The target was the Sel1 domain protein repeat-containing protein from Chlorobiaceae.

Target sequence: MMKKSVTFFFCLMLFFGTAIADSREKIEETQLKAEQGNAQAQNKLGVFYEIGLGINQDDREAVKWYRLAAEQGYAEAQFNLGEMYEEGRGVQQDKPTAKAWYREACKNGWECGCKKLKLMDDDDCG

Starting minibinder: SEEVRRLLDELAELELQAAAIVDRVAGAPDGQGLSRRRREHYREAAAELDRGMAETRRRIARRLAEEAQ

This is the structural model for those sequences.
Amino acid sequence: MMKKSVTFFFCLMLFFGTAIADSREKIEETQLKAEQGNAQAQNKLGVFYEIGLGINQDDREAVKWYRLAAEQGYAEAQFNLGEMYEEGRGVQQDKPTAKAWYREACKNGWECGCKKLKLMDDDDCG
Amino acid sequence: SEEVRRLLDELAELELQAAAIVDRVAGAPDGQGLSRRRREHYREAAAELDRGMAETRRRIARRLAEEAQ
Repeated sequence: MMKKSVTFFFCLMLFFGTAIADSREKIEETQLKAEQGNAQAQNKLGVFYEIGLGINQDDREAVKWYRLAAEQGYAEAQFNLGEMYEEGRGVQQDKPTAKAWYREACKNGWECGCKKLKLMDDDDCG
Repeated sequence: SEEVRRLLDELAELELQAAAIVDRVAGAPDGQGLSRRRREHYREAAAELDRGMAETRRRIARRLAEEAQ
């Protein structure tokens, strides 16, 4: 009977719709935690703005959230903010400022920040 | 209809790919950030997924309107 086939596909659609709802909830949860001052969430929200999935892509917003996390000493955000300054994305390009943020990231245990200080160009760094 | 069903399957596949990217970013462990190359790749993938989902949704709406006539 065609009803069994339609029901099967309809159940798959409901299952996939639930997965999308879960993903939207994850973005909203990240935003709430970031607004509450959570540095890890602030860094992740910066990544969401840089990628532009689930929210409108916006490098200026990405820099804003990376800076909040970086000013709290979150090493990954310090590195990410350094990259934004190095490339002039969301801020005017400023390589001395980028290097200063890489130094902070290195100090706080982010190995890629240390590599940037040694003038190593490593695309595998995150 | 069979065409609407196929379009719904296409939309679901695109939505799952988008959800996977969200889960990767949201679930990234402390200290395991995405590289710049990876973030740029995801930005490009996200733009393609948004276009595909919008187009598929338009095709579904158009087909449903045609079937209602």

All structures and binding effects here were computed, not measured.

The first mutant changed the binder's leucine 16 to tryptophan, arginine 39 to phenylalanine and arginine 43 to leucine. Leu16 had rested on target Phe16 and Arg43 on target Ile51, while Arg39 formed salt bridges with target Glu50 and Glu83. The result was a large predicted loss against the starting design, which remained the reference, the best design so far. No reliable pose emerged, possibly because phenylalanine cannot pair with those glutamates.

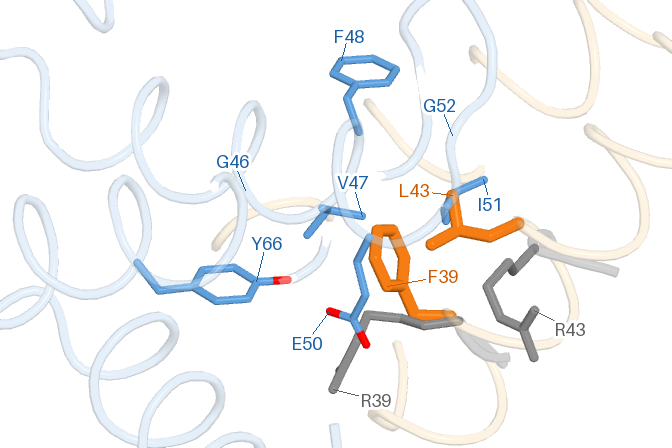
Arginine 39 to phenylalanine and arginine 43 to leucine are overlaid on the earlier pose near target Val47, Glu50 and Ile51, with old side chains gray, new ones orange and target residues blue. Each close-up shows one of several predicted models, with close polar atoms joined by dashes; a bond that most other predictions lack is treated as absent in the text.

Next came arginine 5 to glutamate, arginine 38 to glutamine and arginine 63 to glutamate, all at helical positions without steady target contacts. Predicted affinity was higher, and this mutant became the reference. Glu5 lay against target Phe8, and the binder's Arg36 and Arg37 gained salt bridges to target Glu87 and Asp124. Shedding positive charge may have helped, but no single replacement could be credited.

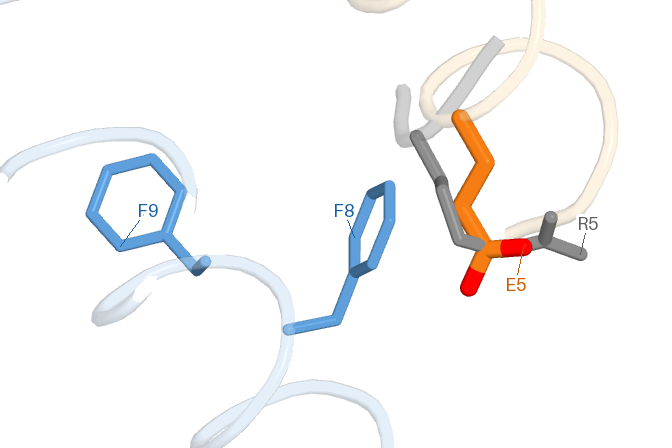
Arginine 5 to glutamate is shown beside target Phe8 and Phe9.

In the first helix, alanine 12 went to asparagine, glutamate 15 to phenylalanine and alanine 18 to isoleucine. Ala12 and Glu15 had touched target Phe16, and Ala18 target Leu53. The mutant was predicted to bind much worse. Phe15 lay along target Phe16, Ala19 and Ile20, but Asn12 shifted to target Phe15 and the binder's Ala46 lost target Leu53. The added bulk may have displaced the helices.

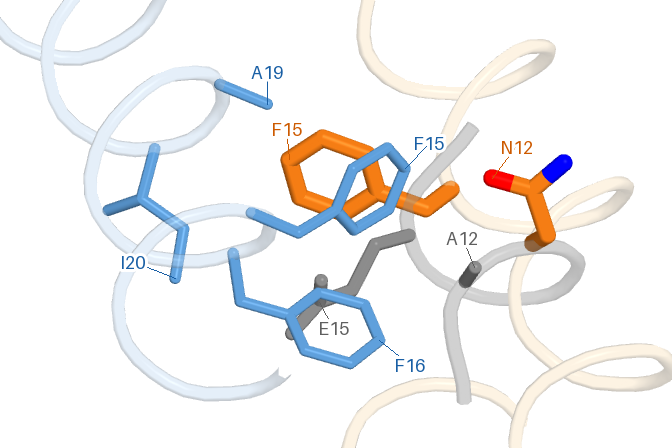
Glutamate 15 to phenylalanine and alanine 12 to asparagine are shown near target Phe15, Phe16 and Ile20, with the old binder overlaid on the new pose.

Aspartate 9 to leucine, isoleucine 21 to methionine and glycine 31 to arginine followed. Ile21 had leaned on target Leu53, while Asp9 grazed target Phe8 and the loop's Gly31 skimmed target Tyr74, Glu76 and Trp110. Predicted affinity was far lower. Met21 kept its contact, but Leu9 and Arg31 found little to hold, and the binder's Ala28 lost a hydrogen bond to target Gln40. The loop may have needed glycine's flexibility.

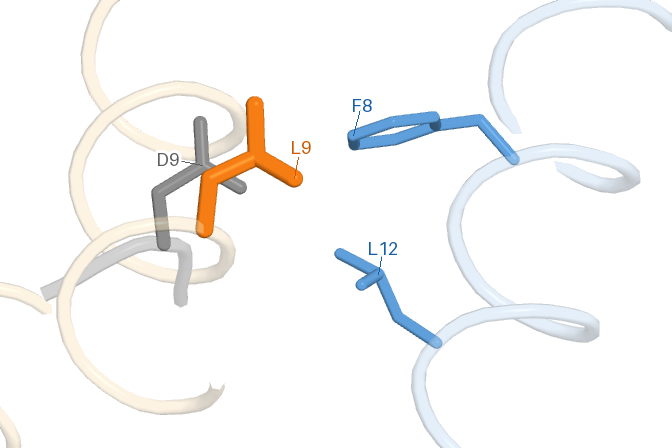
Aspartate 9 to leucine is shown with target Phe8 and Leu12.

Another mutant combined leucine 8 to tryptophan, aspartate 9 to serine and alanine 18 to proline. Leu8 had contacted target Leu12, Asp9 had brushed target Phe8, and Ala18 had met target Leu53. These replacements were expected to reduce affinity sharply. Trp8 moved to target Phe9, and Pro18 still touched target Leu53. Proline lacks the backbone NH a helix needs, so distortion was a plausible cause.

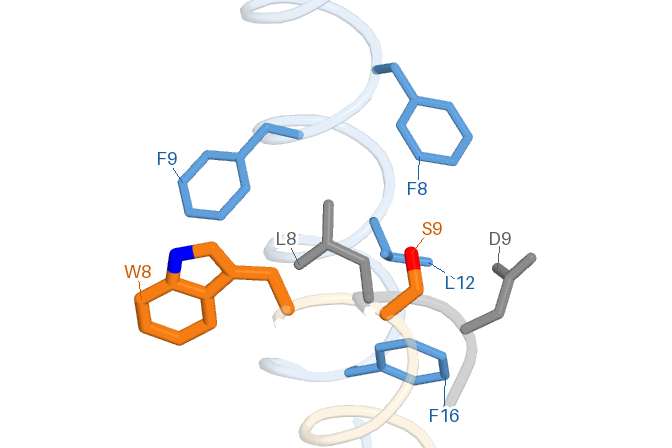
Leucine 8 to tryptophan and aspartate 9 to serine are shown near target Phe8, Phe9 and Leu12.

Leucine 11 to valine, glycine 31 to phenylalanine and arginine 39 to glycine were tried together. Leu11 had touched target Phe16, Gly31 had skirted target Trp110, and Arg39 had lain across target Val47 and hydrogen-bonded to target Asn80 besides making its salt bridges. A large predicted loss followed, with the binder's placement left uncertain. Glycine could supply none of Arg39's interactions and tends to destabilize helices.

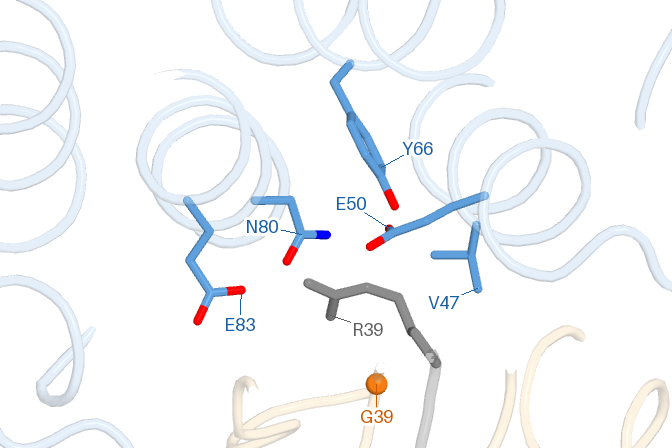
Arginine 39 to glycine is shown among target Val47, Glu50, Asn80 and Glu83.

Then came valine 22 to phenylalanine, arginine 36 to leucine and arginine 37 to threonine. Val22 had nestled among target Ser23, Ile27, Phe48 and Leu53, Arg36 had paired with target Glu87 and Asp123, and Arg37 with target Asp123 and Asp124. The mutant was predicted to bind far more weakly. Both positions lost their salt bridges. Phe22 stayed in place, but the binder's Ala18 and Val25 lost target Leu53 and Val47 respectively, suggesting crowding.

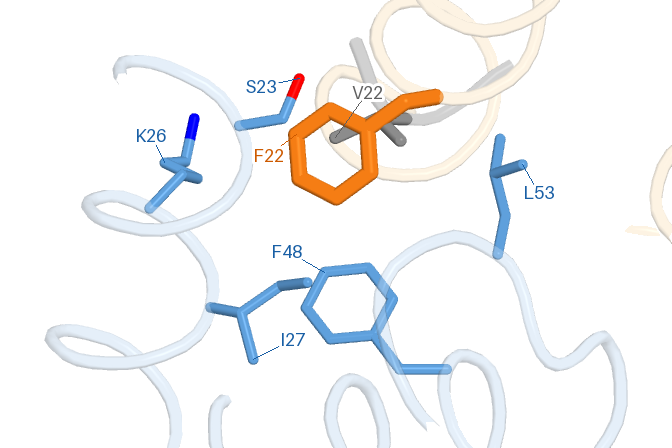
Valine 22 to phenylalanine is shown with target Ser23, Lys26, Ile27, Phe48 and Leu53.

Alanine 26 to serine and alanine 28 to serine accompanied arginine 37 to glutamate. Both alanines had hydrogen-bonded through their backbones to target Lys44, while Arg37 faced the target's aspartates. Predicted affinity was lower. Ser26 kept its bond, Ser28 retained only one to target Gln40, and Glu37 had no steady partner. Reversing the charge beside an acidic patch probably contributed.

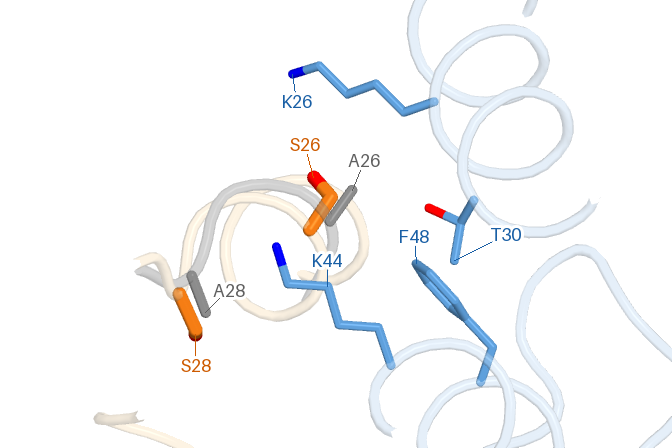
Alanine 26 to serine and alanine 28 to serine are shown near target Lys26, Lys44 and Phe48.

The next replacements were alanine 19 to leucine, tyrosine 42 to tryptophan and alanine 46 to serine. Ala19 had grazed target Ser23, while Tyr42 and Ala46, in the second helix, covered target Ile51 and Leu53 respectively. The mutant was predicted to bind much worse. Ser46 hydrogen-bonded to the backbone of target Ile51 and Gly52, but Trp42 moved to target Leu53 and the binder's Arg39 left target Val47. Disturbed hydrophobic packing may have outweighed the new bonds.

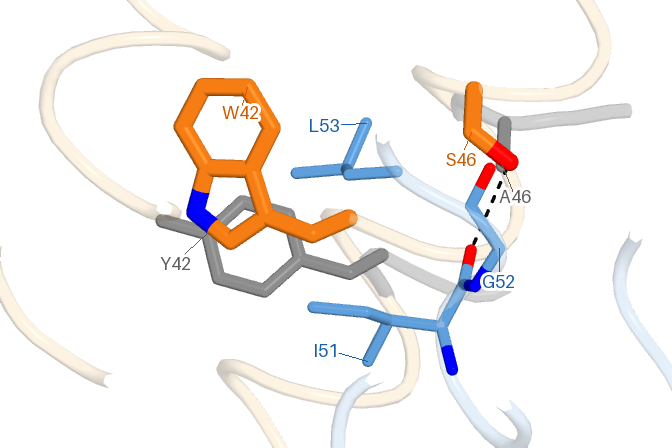
Alanine 46 to serine and tyrosine 42 to tryptophan are shown against target Ile51, Gly52 and Leu53.

Leucine 11 to phenylalanine, valine 25 to leucine and aspartate 50 to asparagine came next. Leu11 had met target Phe16, Val25 had sat on target Val47 and Phe48, and Asp50 had skimmed target Gly52 and Leu53. This set was expected to reduce affinity. Leu25 also reached target Ile51 and Asn50 bonded to the backbone of target Gly52, but Phe11 made no lasting contact. The binder's Val22 lost target Phe48, perhaps pushed off by the longer Leu25.

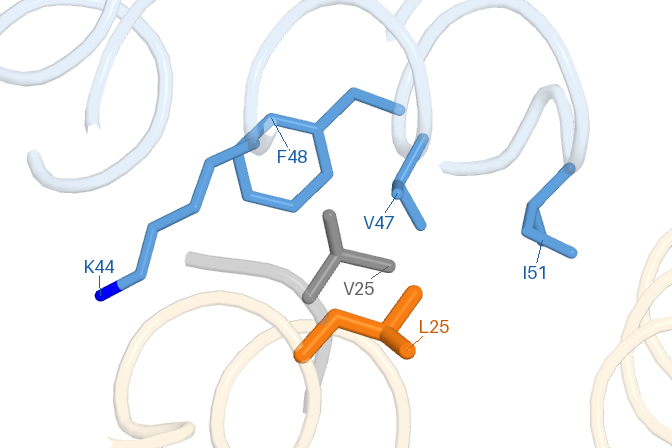
Valine 25 to leucine is shown with target Val47, Phe48 and Ile51.

A further mutant carried alanine 12 to arginine, valine 22 to isoleucine and leucine 34 to glutamine. Ala12 had touched target Phe16, Val22 had occupied its mostly hydrophobic pocket, and Leu34 had brushed target Val47, Ile51 and Glu76. Predicted affinity was essentially unchanged, so the reference stayed. Ile22 kept valine's partners, Arg12 lay along target Phe15 and Phe16, and Gln34 remained peripheral. The pocket apparently tolerated a slightly larger branched side chain.

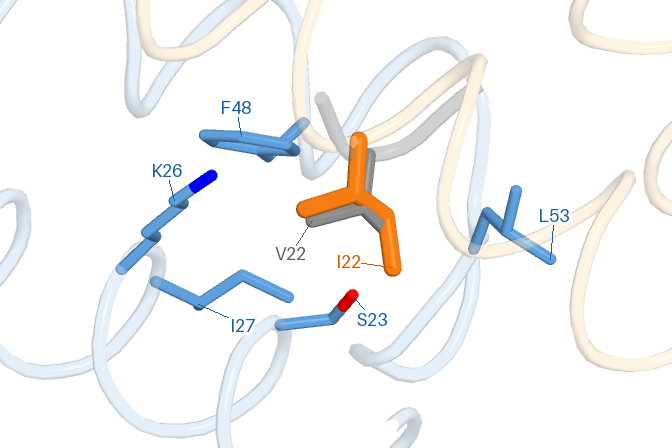
Valine 22 to isoleucine is shown among target Ser23, Ile27, Phe48 and Leu53.

Leucine 34 to tyrosine, arginine 36 to histidine and aspartate 50 to serine were then combined. Of the old residues, only Arg36 had been firmly engaged, pairing with target Glu87 and Asp123. The predicted loss was large. His36 hydrogen-bonded to target Glu87 but formed no salt bridge, and Tyr34 and Ser50 stayed marginal. Shorter and mostly neutral, histidine was probably a poor substitute here.

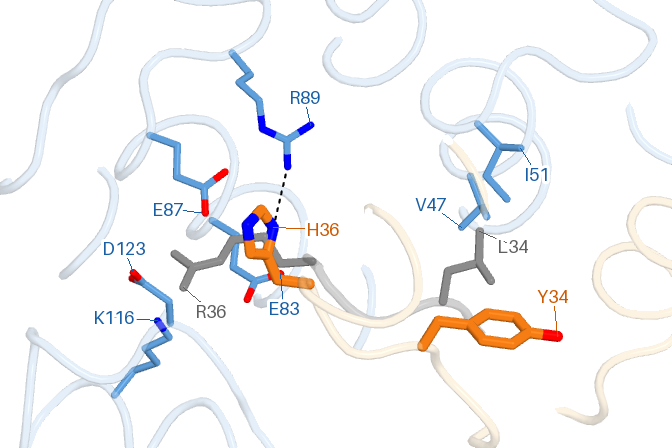
Arginine 36 to histidine and leucine 34 to tyrosine are shown near target Ile51, Glu83, Glu87 and Asp123.

Valine 4 to threonine, leucine 34 to valine and serine 35 to glutamine followed. Val4 had no steady partner, Leu34 was peripheral, and the loop's Ser35 only grazed target Cys125 and Gly126. This mutant was predicted to bind more tightly and became the reference. Gln35 hydrogen-bonded to the backbone of target Asp124, Cys125 and Gly126, although the binder's Arg37 lost its bridge to target Asp124. Thr4 and Val34 touched little or nothing, so glutamine's longer reach was a likely, though not isolated, explanation.

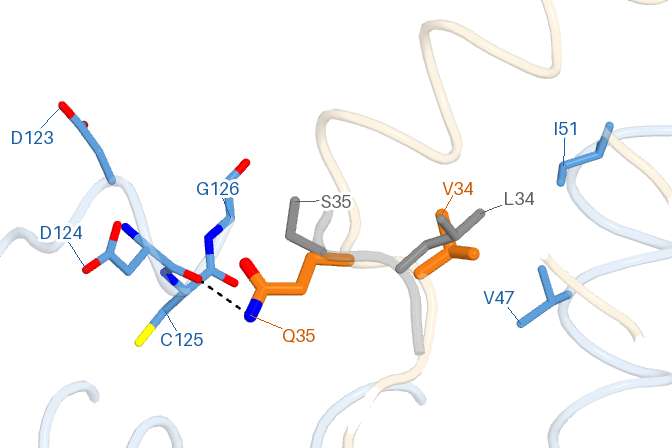
Serine 35 to glutamine and leucine 34 to valine are shown with target Val47, Ile51, Asp124, Cys125 and Gly126.

On that background, alanine 19 went to leucine, glycine 33 to proline and alanine 46 to valine. Ala19 and Gly33 had lightly touched target Ser23 and Glu76 respectively, and Ala46 had rested on target Leu53. Predicted affinity was much lower. Leu19 reached target Asp22, Pro33 reached target Trp110, and Val46 kept target Leu53. However, the binder's Ala18 lost target Leu53 and its Arg37 lost the bridge to target Asp123, suggesting that extra bulk or a stiffer loop shifted the fit.

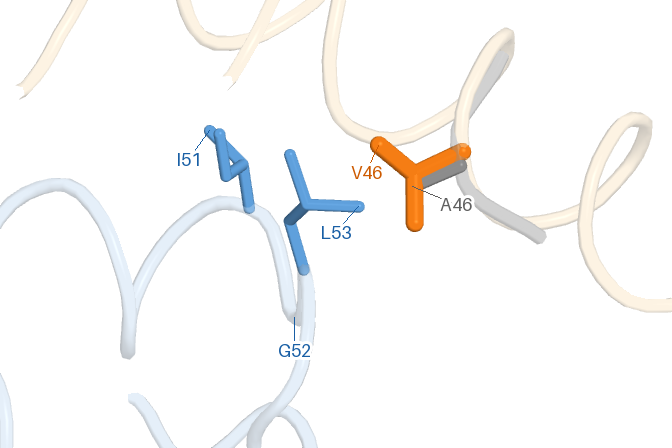
Alanine 46 to valine is shown beside target Ile51, Gly52 and Leu53.

Glutamate 5 to isoleucine, valine 25 to threonine and glutamine 35 to serine came next. Glu5 had touched target Phe8, Val25 target Val47 and Phe48, and Gln35 the backbone at the target's C-terminal end. The mutant was predicted to bind far worse. Ile5 moved to target Phe9, and Ser35 made none of glutamine's hydrogen bonds. Thr25 kept valine's contacts, but its hydroxyl probably suited that nonpolar surface poorly.

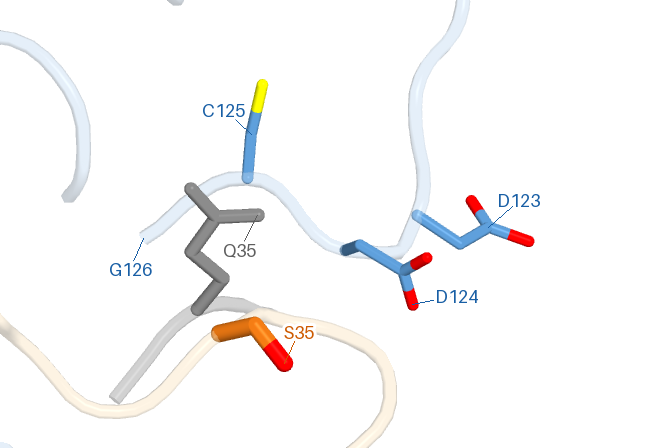
Glutamine 35 to serine is shown with target Asp124, Cys125 and Gly126.

Another mutant took glutamate 5 to alanine, glycine 31 to alanine and arginine 37 to leucine. Glu5 had met target Phe8, Gly31 had skirted target Trp110, and Arg37 had bonded to target Asp123 and the backbone of target Gly126. These replacements were expected to reduce affinity greatly. Ala5 shifted to target Phe9, Leu37 found no partner, and the binder's Gln35 lost its bond to target Asp124. The hold on the target's acidic tail seemed to have loosened.

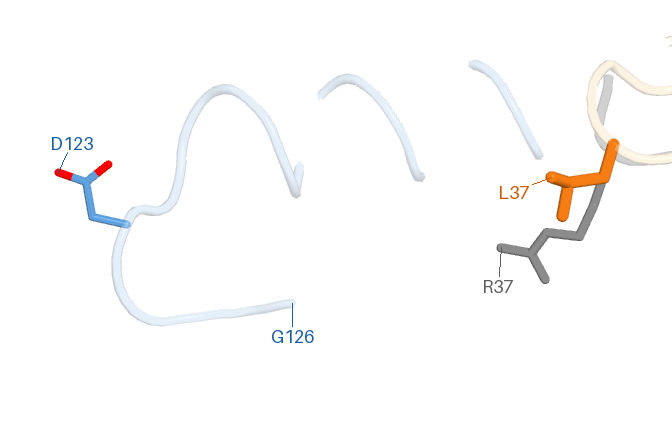
Arginine 37 to leucine is shown near target Asp123 and Gly126.

Valine 22 to glutamate was combined with arginine 39 to lysine and glutamate 40 to glycine. Val22 had sat against target Ile27, Phe48 and Leu53, Arg39 had bridged target Glu50 and Glu83, and Glu40 had no regular contact. The outcome was a large predicted loss, without a dependable pose. Burying a charge at position 22 could have been enough, as could weakening the helix with glycine, so lysine's own effect remained unknown.

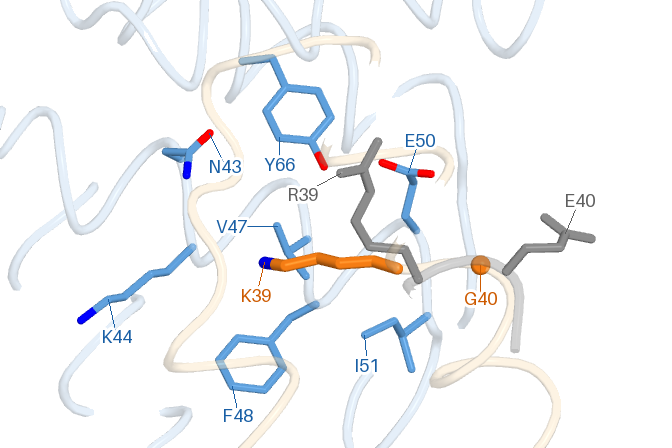
Arginine 39 to lysine and glutamate 40 to glycine are overlaid on the earlier pose near target Val47, Glu50 and Ile51.

Glutamate 5 to glutamine, glutamine 35 to tryptophan and arginine 36 to serine were also tried. Glu5 had touched target Phe8, Gln35 had held the target's tail, and Arg36 had paired with target Glu87. The mutant was predicted to bind much more weakly. Gln5 lost contact, Trp35 only grazed target Glu76, and Ser36 hydrogen-bonded to target Glu83. The binder's Arg37 also lost its bridge to target Asp123, so the polar network had probably unravelled.

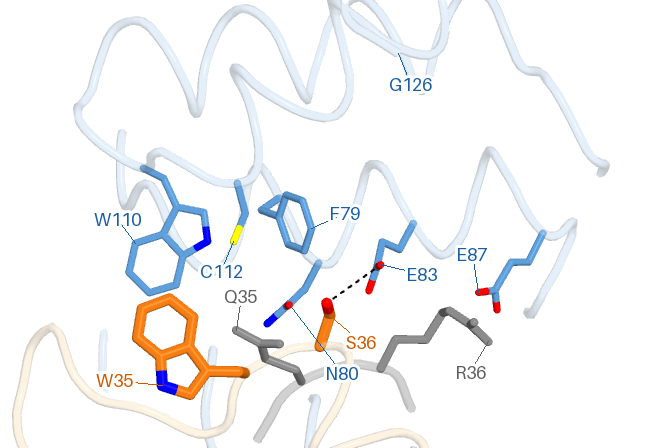
Arginine 36 to serine and glutamine 35 to tryptophan are shown near target Phe79, Glu83, Glu87 and Gly126.

The best design overall carried valine 4 to threonine, arginine 5 to glutamate, leucine 34 to valine, serine 35 to glutamine, arginine 38 to glutamine and arginine 63 to glutamate. It was predicted to bind far better than the starting design, with a confidently modelled interface.

Final sequence: SEETERLLDELAELELQAAAIVDRVAGAPDGQGVQRRQREHYREAAAELDRGMAETRRRIARELAEEAQ

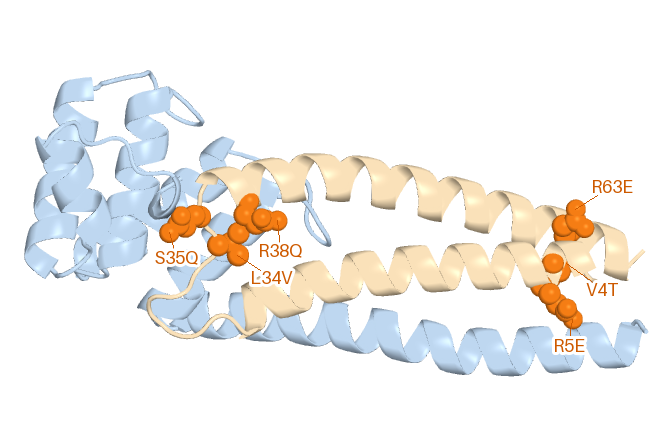
The final complex is shown with the target pale blue, the binder pale orange and the side chains that differ from the start as orange spheres.

Because replacements always came in groups, the lessons for single positions were inferences. The predictions favored compact nonpolar side chains against target Ile27, Val47, Phe48 and Leu53: valine or isoleucine at binder position 22, valine at 25, isoleucine at 21, and alanine at 18 and 46, with Tyr42 covering target Ile51. On the polar side, they favored arginine at 39 for target Glu50, Asn80 and Glu83, arginines at 36 and 37 for target Glu87 and Asp123, and glutamine at 35 for the backbone of the target's tail.

The predictions disfavored removing those three arginines, adding bulk or polarity to the hydrophobic center, putting proline or glycine into the helices, and giving up the loop's Gly31. Extra contacts were a poor guide by themselves, since mutants that gained some while disturbing existing ones were often predicted to bind worse.